A phenylalanine lay exposed on a helix of HicB, with acidic side chains nearby and the edge of a β-sheet alongside. This protein, from Alphaproteobacteria, was our target, and we faced it with a 68-residue minibinder. Every structure and effect on binding here was a model's prediction, plausible but never measured.

The target sequence was: MRLYKGYSGSLEFNDEDMVFHGRVLGIRDIVTFEAESADELVKAFHDSVDDYLAFCKERGTEPQKPYSGKLALRTTPEIHALLSKAAANDGKSVNQWISDTLAEVAQKRVDDGSTKVRTRAH

The starting binder was: MRIIKSPYYVQFLLDPDEDIDELASEIKSKYDAKLYVSETDSFRIYRLYDKKNDIVFTIYSRLKKKNQ

Folding the sequences together gives this model.
């Protein structure tokens, strides 16, 4: 599922209960949502995340995040120079340039990996 | 009732004939846990948080359609 407030969800069909059953990924808390249709599923996912966030606020704890957003990169001097020049050309810091570029590339690879390529028909 | 466990988190998904308040009372008899209640379109949700041990018990009960 697409990210919502930094969270993603998994899905499976539960044929015992005849519903799509989902879980918020990457956190130790167990957060669940269900829906009978795709339209309801997105809302159910969003509502489950919002409910979890409200619970964390009420109990006085920080919400768990699946990822910190911090990465360590080790690369070569040659690549570092290229990244620095590309970032300067775009008027960005190196970190911002990397973040923006990787977000676009990663989203496309996730979308492409979810959809098998087929010959299009008219 | 379906149960999912980890060392710090336990989830209960109730069958339609199971009583959410009875299960919550059983958990409170064994743990010093504060009850938090919420609701989504699909579920009534009880969370019992034992702050001392950092354990959350979460009970999901499916909501019935209005007008029954």
């Amino acid at each position: 599922m697409r990210l919502y407030k930094g969270y993603s969800g998994s899905l499976e069909f539960n044929d015992e209960d005849m519903v799509f059953h989902g879980r918020v990924l990457g956190i130790r808390d167990i957060v669940t949502f269900e829906a009978e249709s795709a339209d309801e599923l997105v809302k159910a996912f969003h509502d489950s995340v919002d409910d979890y966030l409200a619970f964390c606020k009420e109990r006085g704890t920080e919400p768990q995040k699946p990822y910190s957003g911090k990465l360590a990169l080790r690369t070569t001097p040659e690549i570092h120079a290229l990244l620095s020049k590309a970032a300067a050309n775009d008027g960005k810091s190196v970190n911002q340039w990397i973040s923006d570029t990787l977000a676009e590339v990663a989203q496309k690879r996730v979308d492409d990996g979810s959809t098998k390529v087929r010959t299009r028909a008219h | 009732m379906r149960i999912i466990k980890s060392p710090y988190y336990v989830q209960f998904l109730l069958d339609p004939d199971e009583d959410i308040d009875e299960l919550a009372s059983e958990i409170k008899s064994k743990y010093d846990a504060k009850l938090y209640v919420s609701e989504t379109d699909s579920f009534r949700i009880y969370r019992l948080y034992d702050k001392k041990n950092d354990i959350v018990f979460t009970i999901y009960s499916r909501l019935k359609k209005k007008n029954q």

That phenylalanine was the target's Phe55, and the binder's sheet lay across it, reaching from Asp51 on the same helix to Ile30 and Thr32. Each mutant changed the binder and was compared with the working design, the best one so far.

## Mutant 1: positions 41 and 60

Asp41Ser and Tyr60Lys together outperformed the starting binder in silico. In a loop, Asp41 had paired with the target's Lys43 but sat near the like-charged Asp47. Serine gave up the salt bridge and hydrogen-bonded to Asp47, plausibly relieving repulsion. On the fifth strand, Lys60 kept the tyrosine's bond to the backbone of the target's Thr32 and traded packing for another hydrogen bond to that residue. Both changes entered the working design.

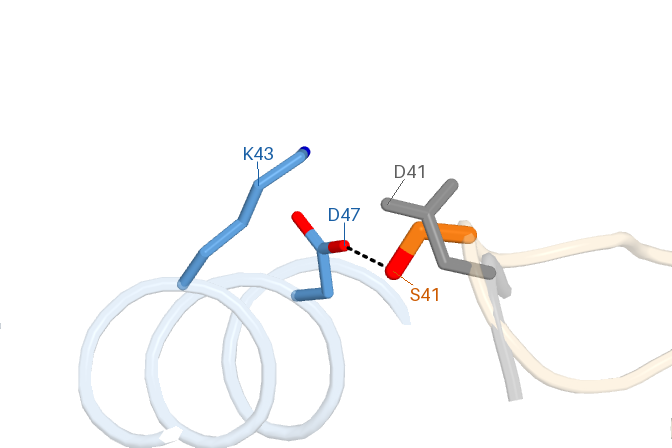
Asp41Ser is shown beside the target's Lys43 and Asp47, with the old side chain gray, the new one orange and target residues blue. Each close-up shows one of several predicted models, with close polar atoms joined by dashes; the text follows the consensus of the predictions, so the two can differ.

## Mutant 2: position 40

Thr40Leu was predicted to be harmful. Like threonine, leucine rested against the target's Asp47 and Asp51. The binder's Asp54 gained a salt bridge to the target's Arg28, but Ser41 lost its bond to Asp47. A larger, greasy side chain may have suited this acidic patch poorly.

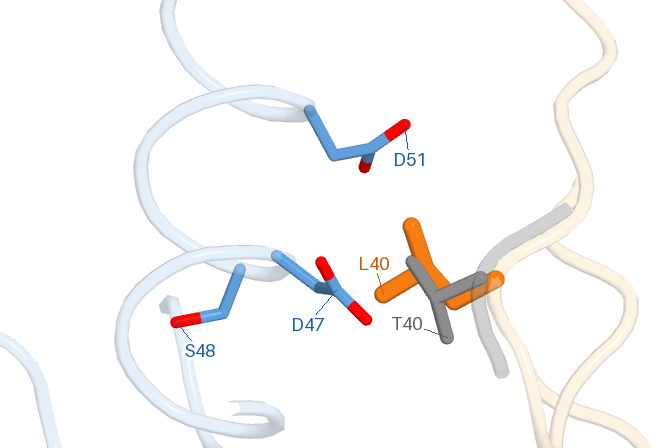
Thr40Leu is shown with the target's Asp47, Ser48 and Asp51.

## Mutant 3: positions 45 and 60

With Ile45Ser and Lys60Glu, the binder underperformed in silico. Position 45, on the fourth strand, only grazed the target's Asp51 before and after. Glu60 lost both hydrogen bonds to Thr32 and put negative charge near Asp51, making the charge reversal the likelier cause.

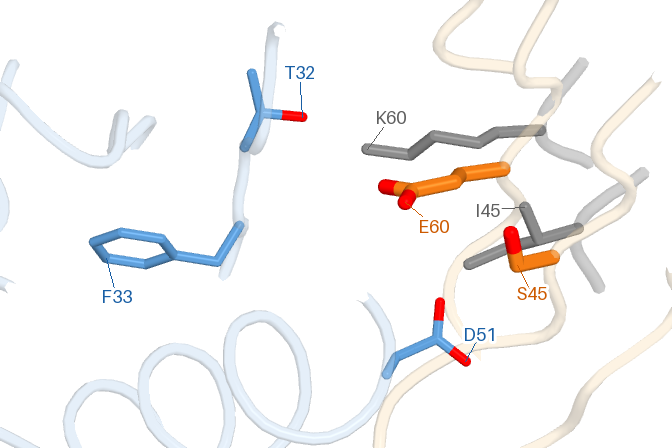
Lys60Glu and Ile45Ser are shown with the target's Thr32, Phe33 and Asp51.

## Mutant 4: positions 36, 38 and 65

Tyr36His, Ser38Asp and Lys65Glu were predicted to be very harmful, and the model could not place this binder reliably. Tyr36 had covered the target's Phe55, Glu58 and Arg59, Ser38 had hydrogen-bonded to Asp51, and Lys65 had paired with Glu40. Two acidic partners would now face acids, so repulsion may have compounded the removal of the tyrosine.

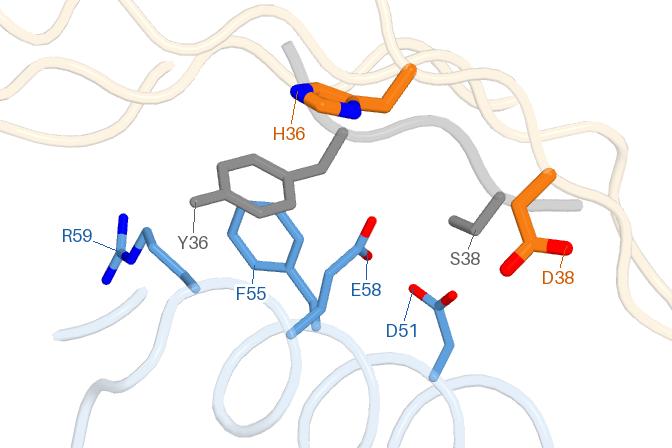
Tyr36His and Ser38Asp are shown with the target's Asp51, Phe55, Glu58 and Arg59.

## Mutant 5: position 49

Tyr49Trp was predicted to be helpful and joined the working design. On the fourth strand, tyrosine had lain against the target's Arg59. Tryptophan kept that contact and also reached Thr61. Its broader ring probably covered more surface, and aromatic faces are good partners for arginine.

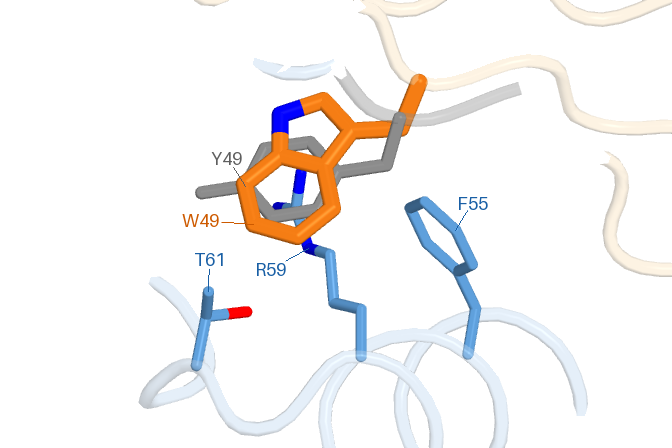
Tyr49Trp is shown with the target's Phe55, Arg59 and Thr61.

## Mutant 6: positions 4, 11 and 49

The combination of Ile4Glu, Gln11Glu and Trp49Tyr underperformed badly in silico. Glu4 gained a salt bridge to the target's Arg23, and Glu11 kept a hydrogen bond to Thr32. Yet both carboxylates lay against the hydrophobic Ile30, where shedding water was probably costly. Tyr49 also gave up the contact with Thr61.

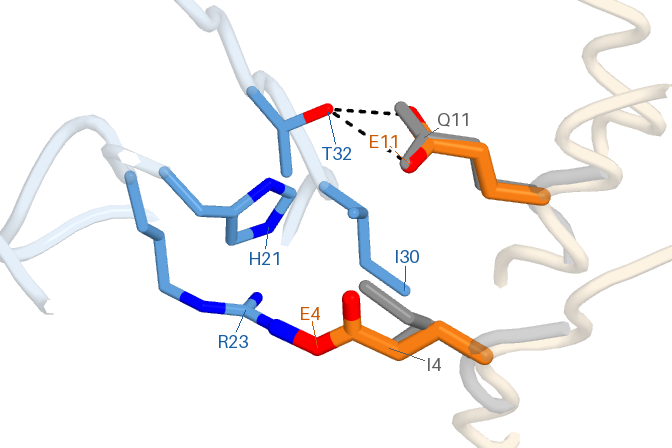
Gln11Glu and Ile4Glu are shown with the target's His21, Arg23, Ile30 and Thr32.

## Mutant 7: positions 8, 11 and 45

Tyr8Phe, Gln11Leu and Ile45Arg outperformed the working design in silico, and all three were carried forward. On the second strand, Leu11 gave up glutamine's hydrogen bond to the target's Thr32 and nestled against both Ile30 and Thr32. Arg45 formed a salt bridge with Asp51, which isoleucine had hardly reached, while Phe8 only brushed Arg28.

Elsewhere, the binder's Arg2 met the target's His21 and Leu13 met Glu34, although Arg62 lost its salt bridge to Glu34. Better hydrophobic and charge matching could both have contributed, but no change was tested alone.

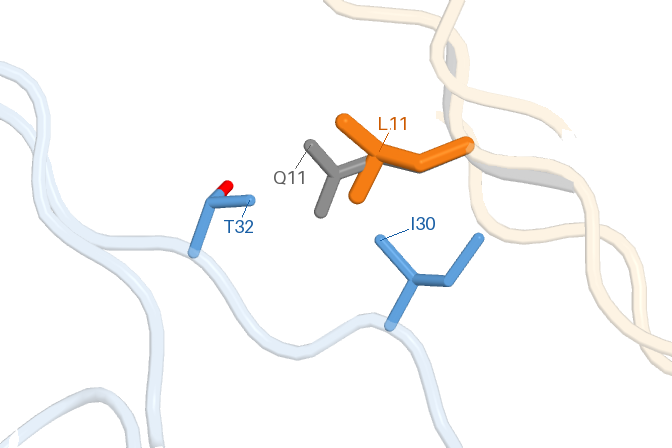
Gln11Leu is shown with the target's Ile30 and Thr32, with the old binder laid onto the new pose.

## Mutant 8: positions 7 and 23

Pro7Val with Leu23Tyr was predicted to be severely harmful, leaving no trustworthy binding pose. Neither the loop proline nor the helical leucine had made steady contact with the target, so lost contacts offered no explanation. The binder's own fold may have suffered.

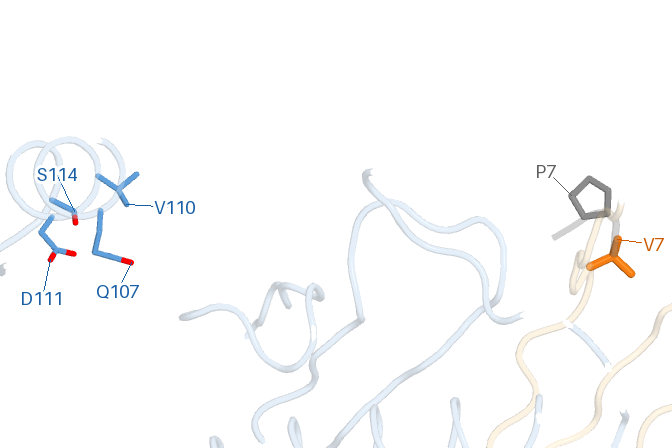
Pro7Val is shown with the target's Gln107, Val110, Asp111 and Ser114.

## Mutant 9: position 36

On its own, Tyr36Arg underperformed by a wide margin in silico. On the third strand, arginine made a salt bridge with the target's Glu58 but lost the ring's packing on Phe55, Glu58 and Arg59. The binder shifted, and its Tyr9 left the target's Arg28 and Gln64. An ion pair apparently could not replace that packing.

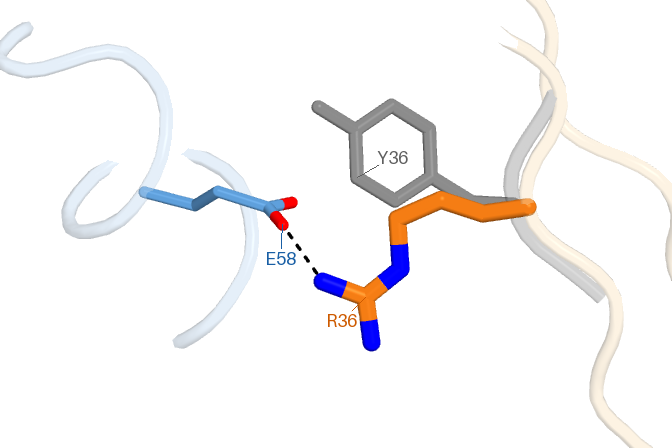
Tyr36Arg is shown with the target's Glu58, with the old binder superposed on the new pose.

## Mutant 10: positions 2, 5 and 30

The model predicted Arg2Met, Lys5Met and Lys30Tyr to be very harmful. Met2 lost arginine's hydrogen bond and packing with the target's His21. Position 5 remained marginal, and binder position 30 had no steady contact either way. As the pose moved, Ile4, Leu11 and Leu13 lost contacts too, suggesting that Arg2 may have helped hold this edge.

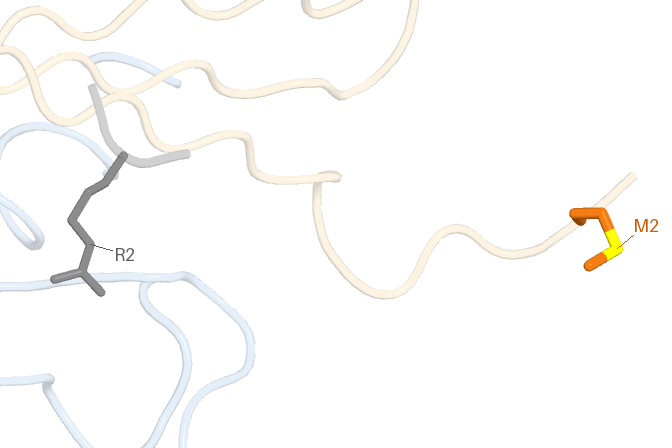
Arg2Met is shown with the old binder laid onto the new pose and no target residue close enough to draw.

## Mutant 11: position 36

A large loss in silico followed Tyr36Gln. Glutamine held none of the tyrosine's contacts with the target's Phe55, Glu58 and Arg59. The binder shifted and formed new hydrogen bonds, but its Arg2 left the target's His21. A flexible amide seemed a poor substitute for a flat ring.

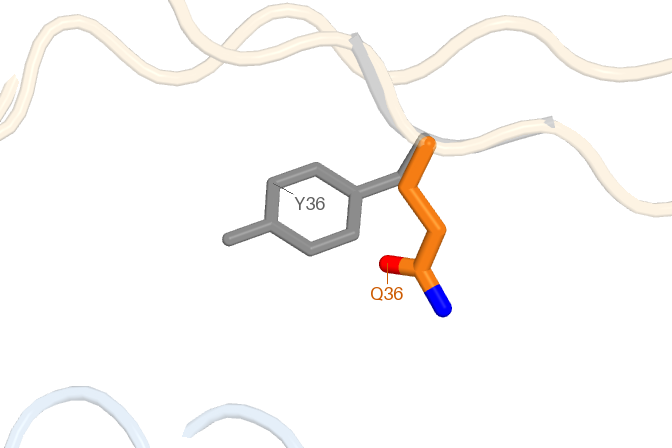
Tyr36Gln is shown with the old binder overlaid on the new pose and no target residue within drawing range.

## Mutant 12: position 36

Tyr36Trp was predicted to be harmful. Tryptophan still packed against the target's Phe55, Glu58 and Arg59, which may explain why it cost less than arginine or glutamine. The contacts did not reveal why it trailed tyrosine.

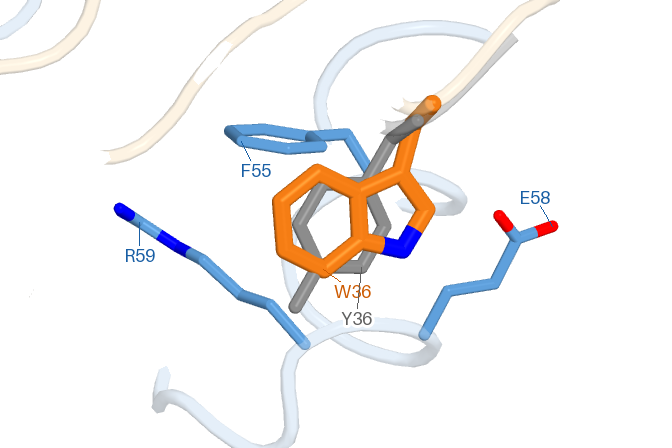
Tyr36Trp is shown with the target's Phe55, Glu58 and Arg59.

## Mutant 13: positions 7 and 45

Pairing Pro7Val with Arg45Lys gave a mutant that underperformed sharply in silico. Lysine kept the salt bridge to the target's Asp51 but lost arginine's packing there, and the binder's Arg2 and Leu13 lost their contacts. Val7 made no steady contact, yet it had also appeared in mutant 8, so either change could have been responsible.

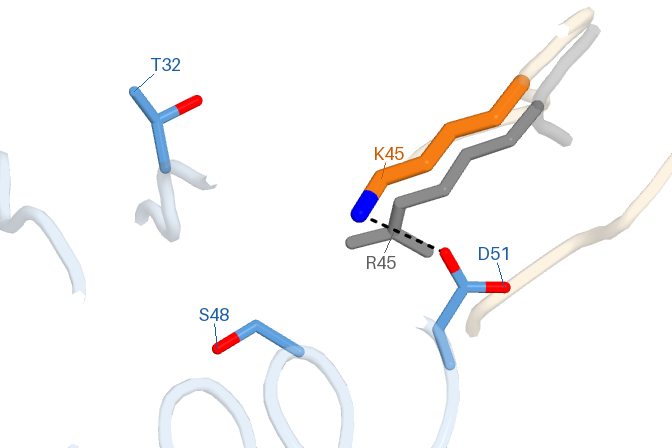
Arg45Lys is shown with the target's Thr32, Ser48 and Asp51.

## Mutant 14: positions 8, 36 and 47

Phe8Leu, Tyr36Leu and Arg47Val were together predicted to be highly harmful, and no dependable pose emerged. The binder's Arg47 had bridged the target's Asp29 and Asp51 while lying against Phe55. Valine could offer neither its charge nor its reach. With Tyr36 also replaced, Phe55 lost two partners, which probably mattered more than Phe8's faint contact with Arg28.

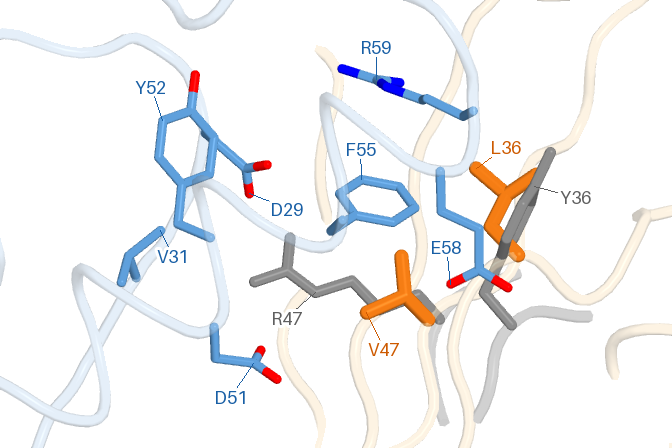
Tyr36Leu and Arg47Val are shown with target residues including Asp29, Asp51 and Phe55, with the mutant laid onto the earlier pose.

## Mutant 15: positions 8 and 49

Restoring two tyrosines, through Phe8Tyr and Trp49Tyr, underperformed in silico. Position 8 still only skimmed the target's Arg28. Tyr49 kept Arg59 but lost Thr61, and the binder's Tyr9 lost contacts with Arg28 and Gln64. This agreed with the earlier preference for tryptophan at 49.

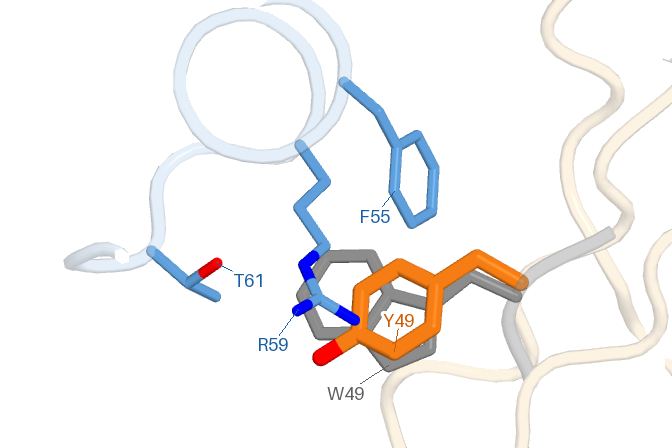
Trp49Tyr is shown with the target's Phe55, Arg59 and Thr61.

## Mutant 16: positions 11, 30 and 36

Leu11Phe, Lys30Met and Tyr36Ala were predicted to be harmful. Phe11 kept leucine's contacts with the target's Ile30 and Thr32, while Met30 had no steady partner. Ala36 lost the tyrosine's packing around Phe55, and the pose shifted. The contacts left it unclear why this mutant suffered less than Tyr36Gln.

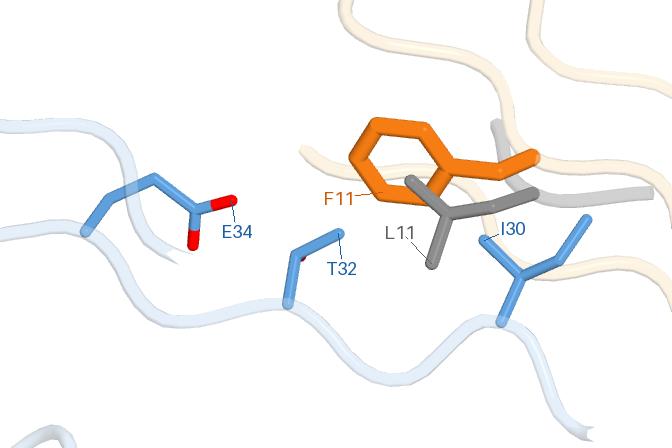
Leu11Phe is shown with the target's Ile30, Thr32 and Glu34.

## Mutant 17: positions 47 and 57

In silico, Arg47Lys with Phe57Tyr underperformed heavily. Lysine retained the target's Asp51 and Phe55 but lost Asp29, and the binder moved. Arginine's broad, branched tip was probably better at spanning two carboxylates. Position 57 made no steady target contact, though an effect on the binder's fold remained possible.

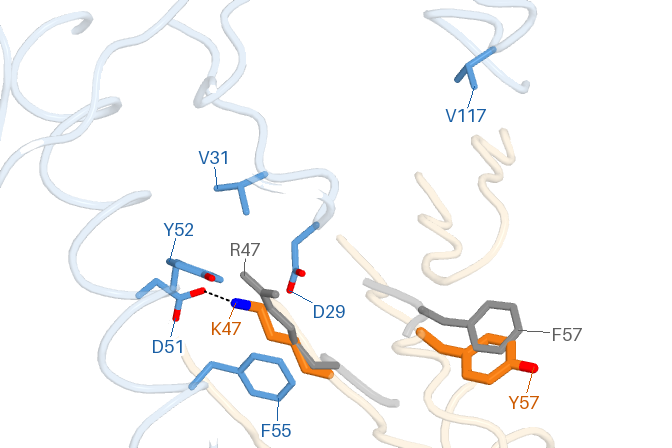
Arg47Lys and Phe57Tyr are shown with target residues including Asp29, Asp51 and Phe55.

## Mutant 18: positions 23 and 66

Leu23Phe and Lys66Gln were predicted to be strongly harmful. Neither position had a steady target contact before or after, although the binder's Arg47 lost its salt bridge to Asp29. The contacts explained little. As in mutant 8, an aromatic ring at 23 may have disturbed the binder's internal packing.

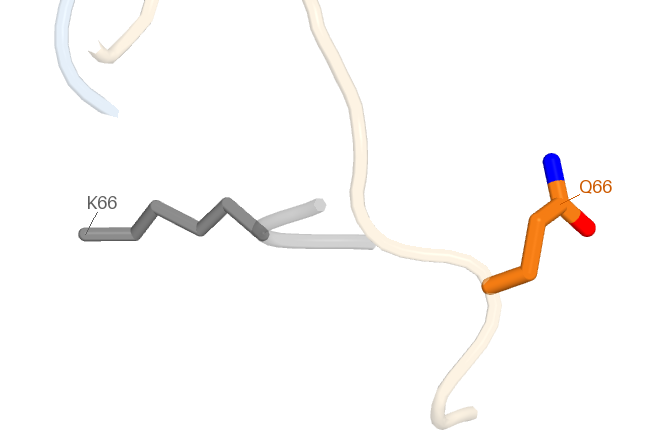
Lys66Gln is shown with the old binder laid onto the new pose and no target residue near enough to draw.

## What the predictions favored

The best design overall was mutant 7, carrying Tyr8Phe, Gln11Leu, Asp41Ser, Ile45Arg, Tyr49Trp and Tyr60Lys. It far outperformed the starting binder in silico, with a confidently modelled interface.

Its sequence was: MRIIKSPFYVLFLLDPDEDIDELASEIKSKYDAKLYVSETSSFRRYRLWDKKNDIVFTIKSRLKKKNQ

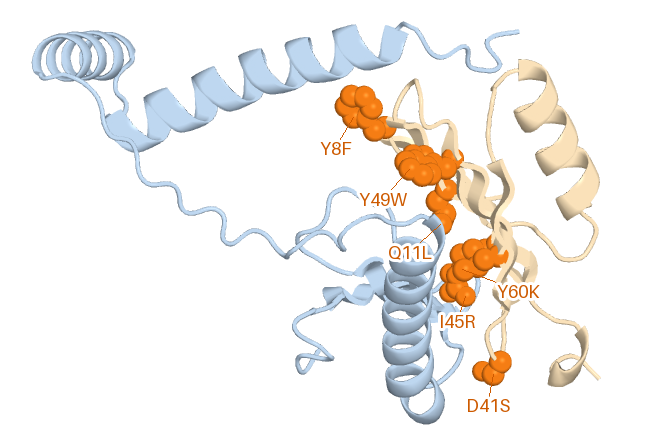
The final complex is shown with the target pale blue, the binder pale orange and the changed side chains as orange spheres.

On the target's helix, the predictions favored aromatic cover: binder Tyr36 over Phe55, Glu58 and Arg59, and Trp49 over Arg59 and neighboring Thr61. Around the target's Asp29, Asp47 and Asp51, they favored positive charges and small hydrogen-bonding side chains, namely Arg45, Arg47, Ser38 and Ser41.

The target's Ile30 was best served by nonpolar packing from Ile4, Tyr9 and Leu11. At the neighboring sheet, binder Lys60 hydrogen-bonded to Thr32 and paired with Glu34, while Arg2 held His21.

The predictions argued against replacing Tyr36, putting leucine at 40, or placing acids near the target's Asp51 or Ile30. With less certainty, since these changes never came alone, they also discouraged lysine at 45 or 47 and disturbing the binder's Pro7 or Leu23.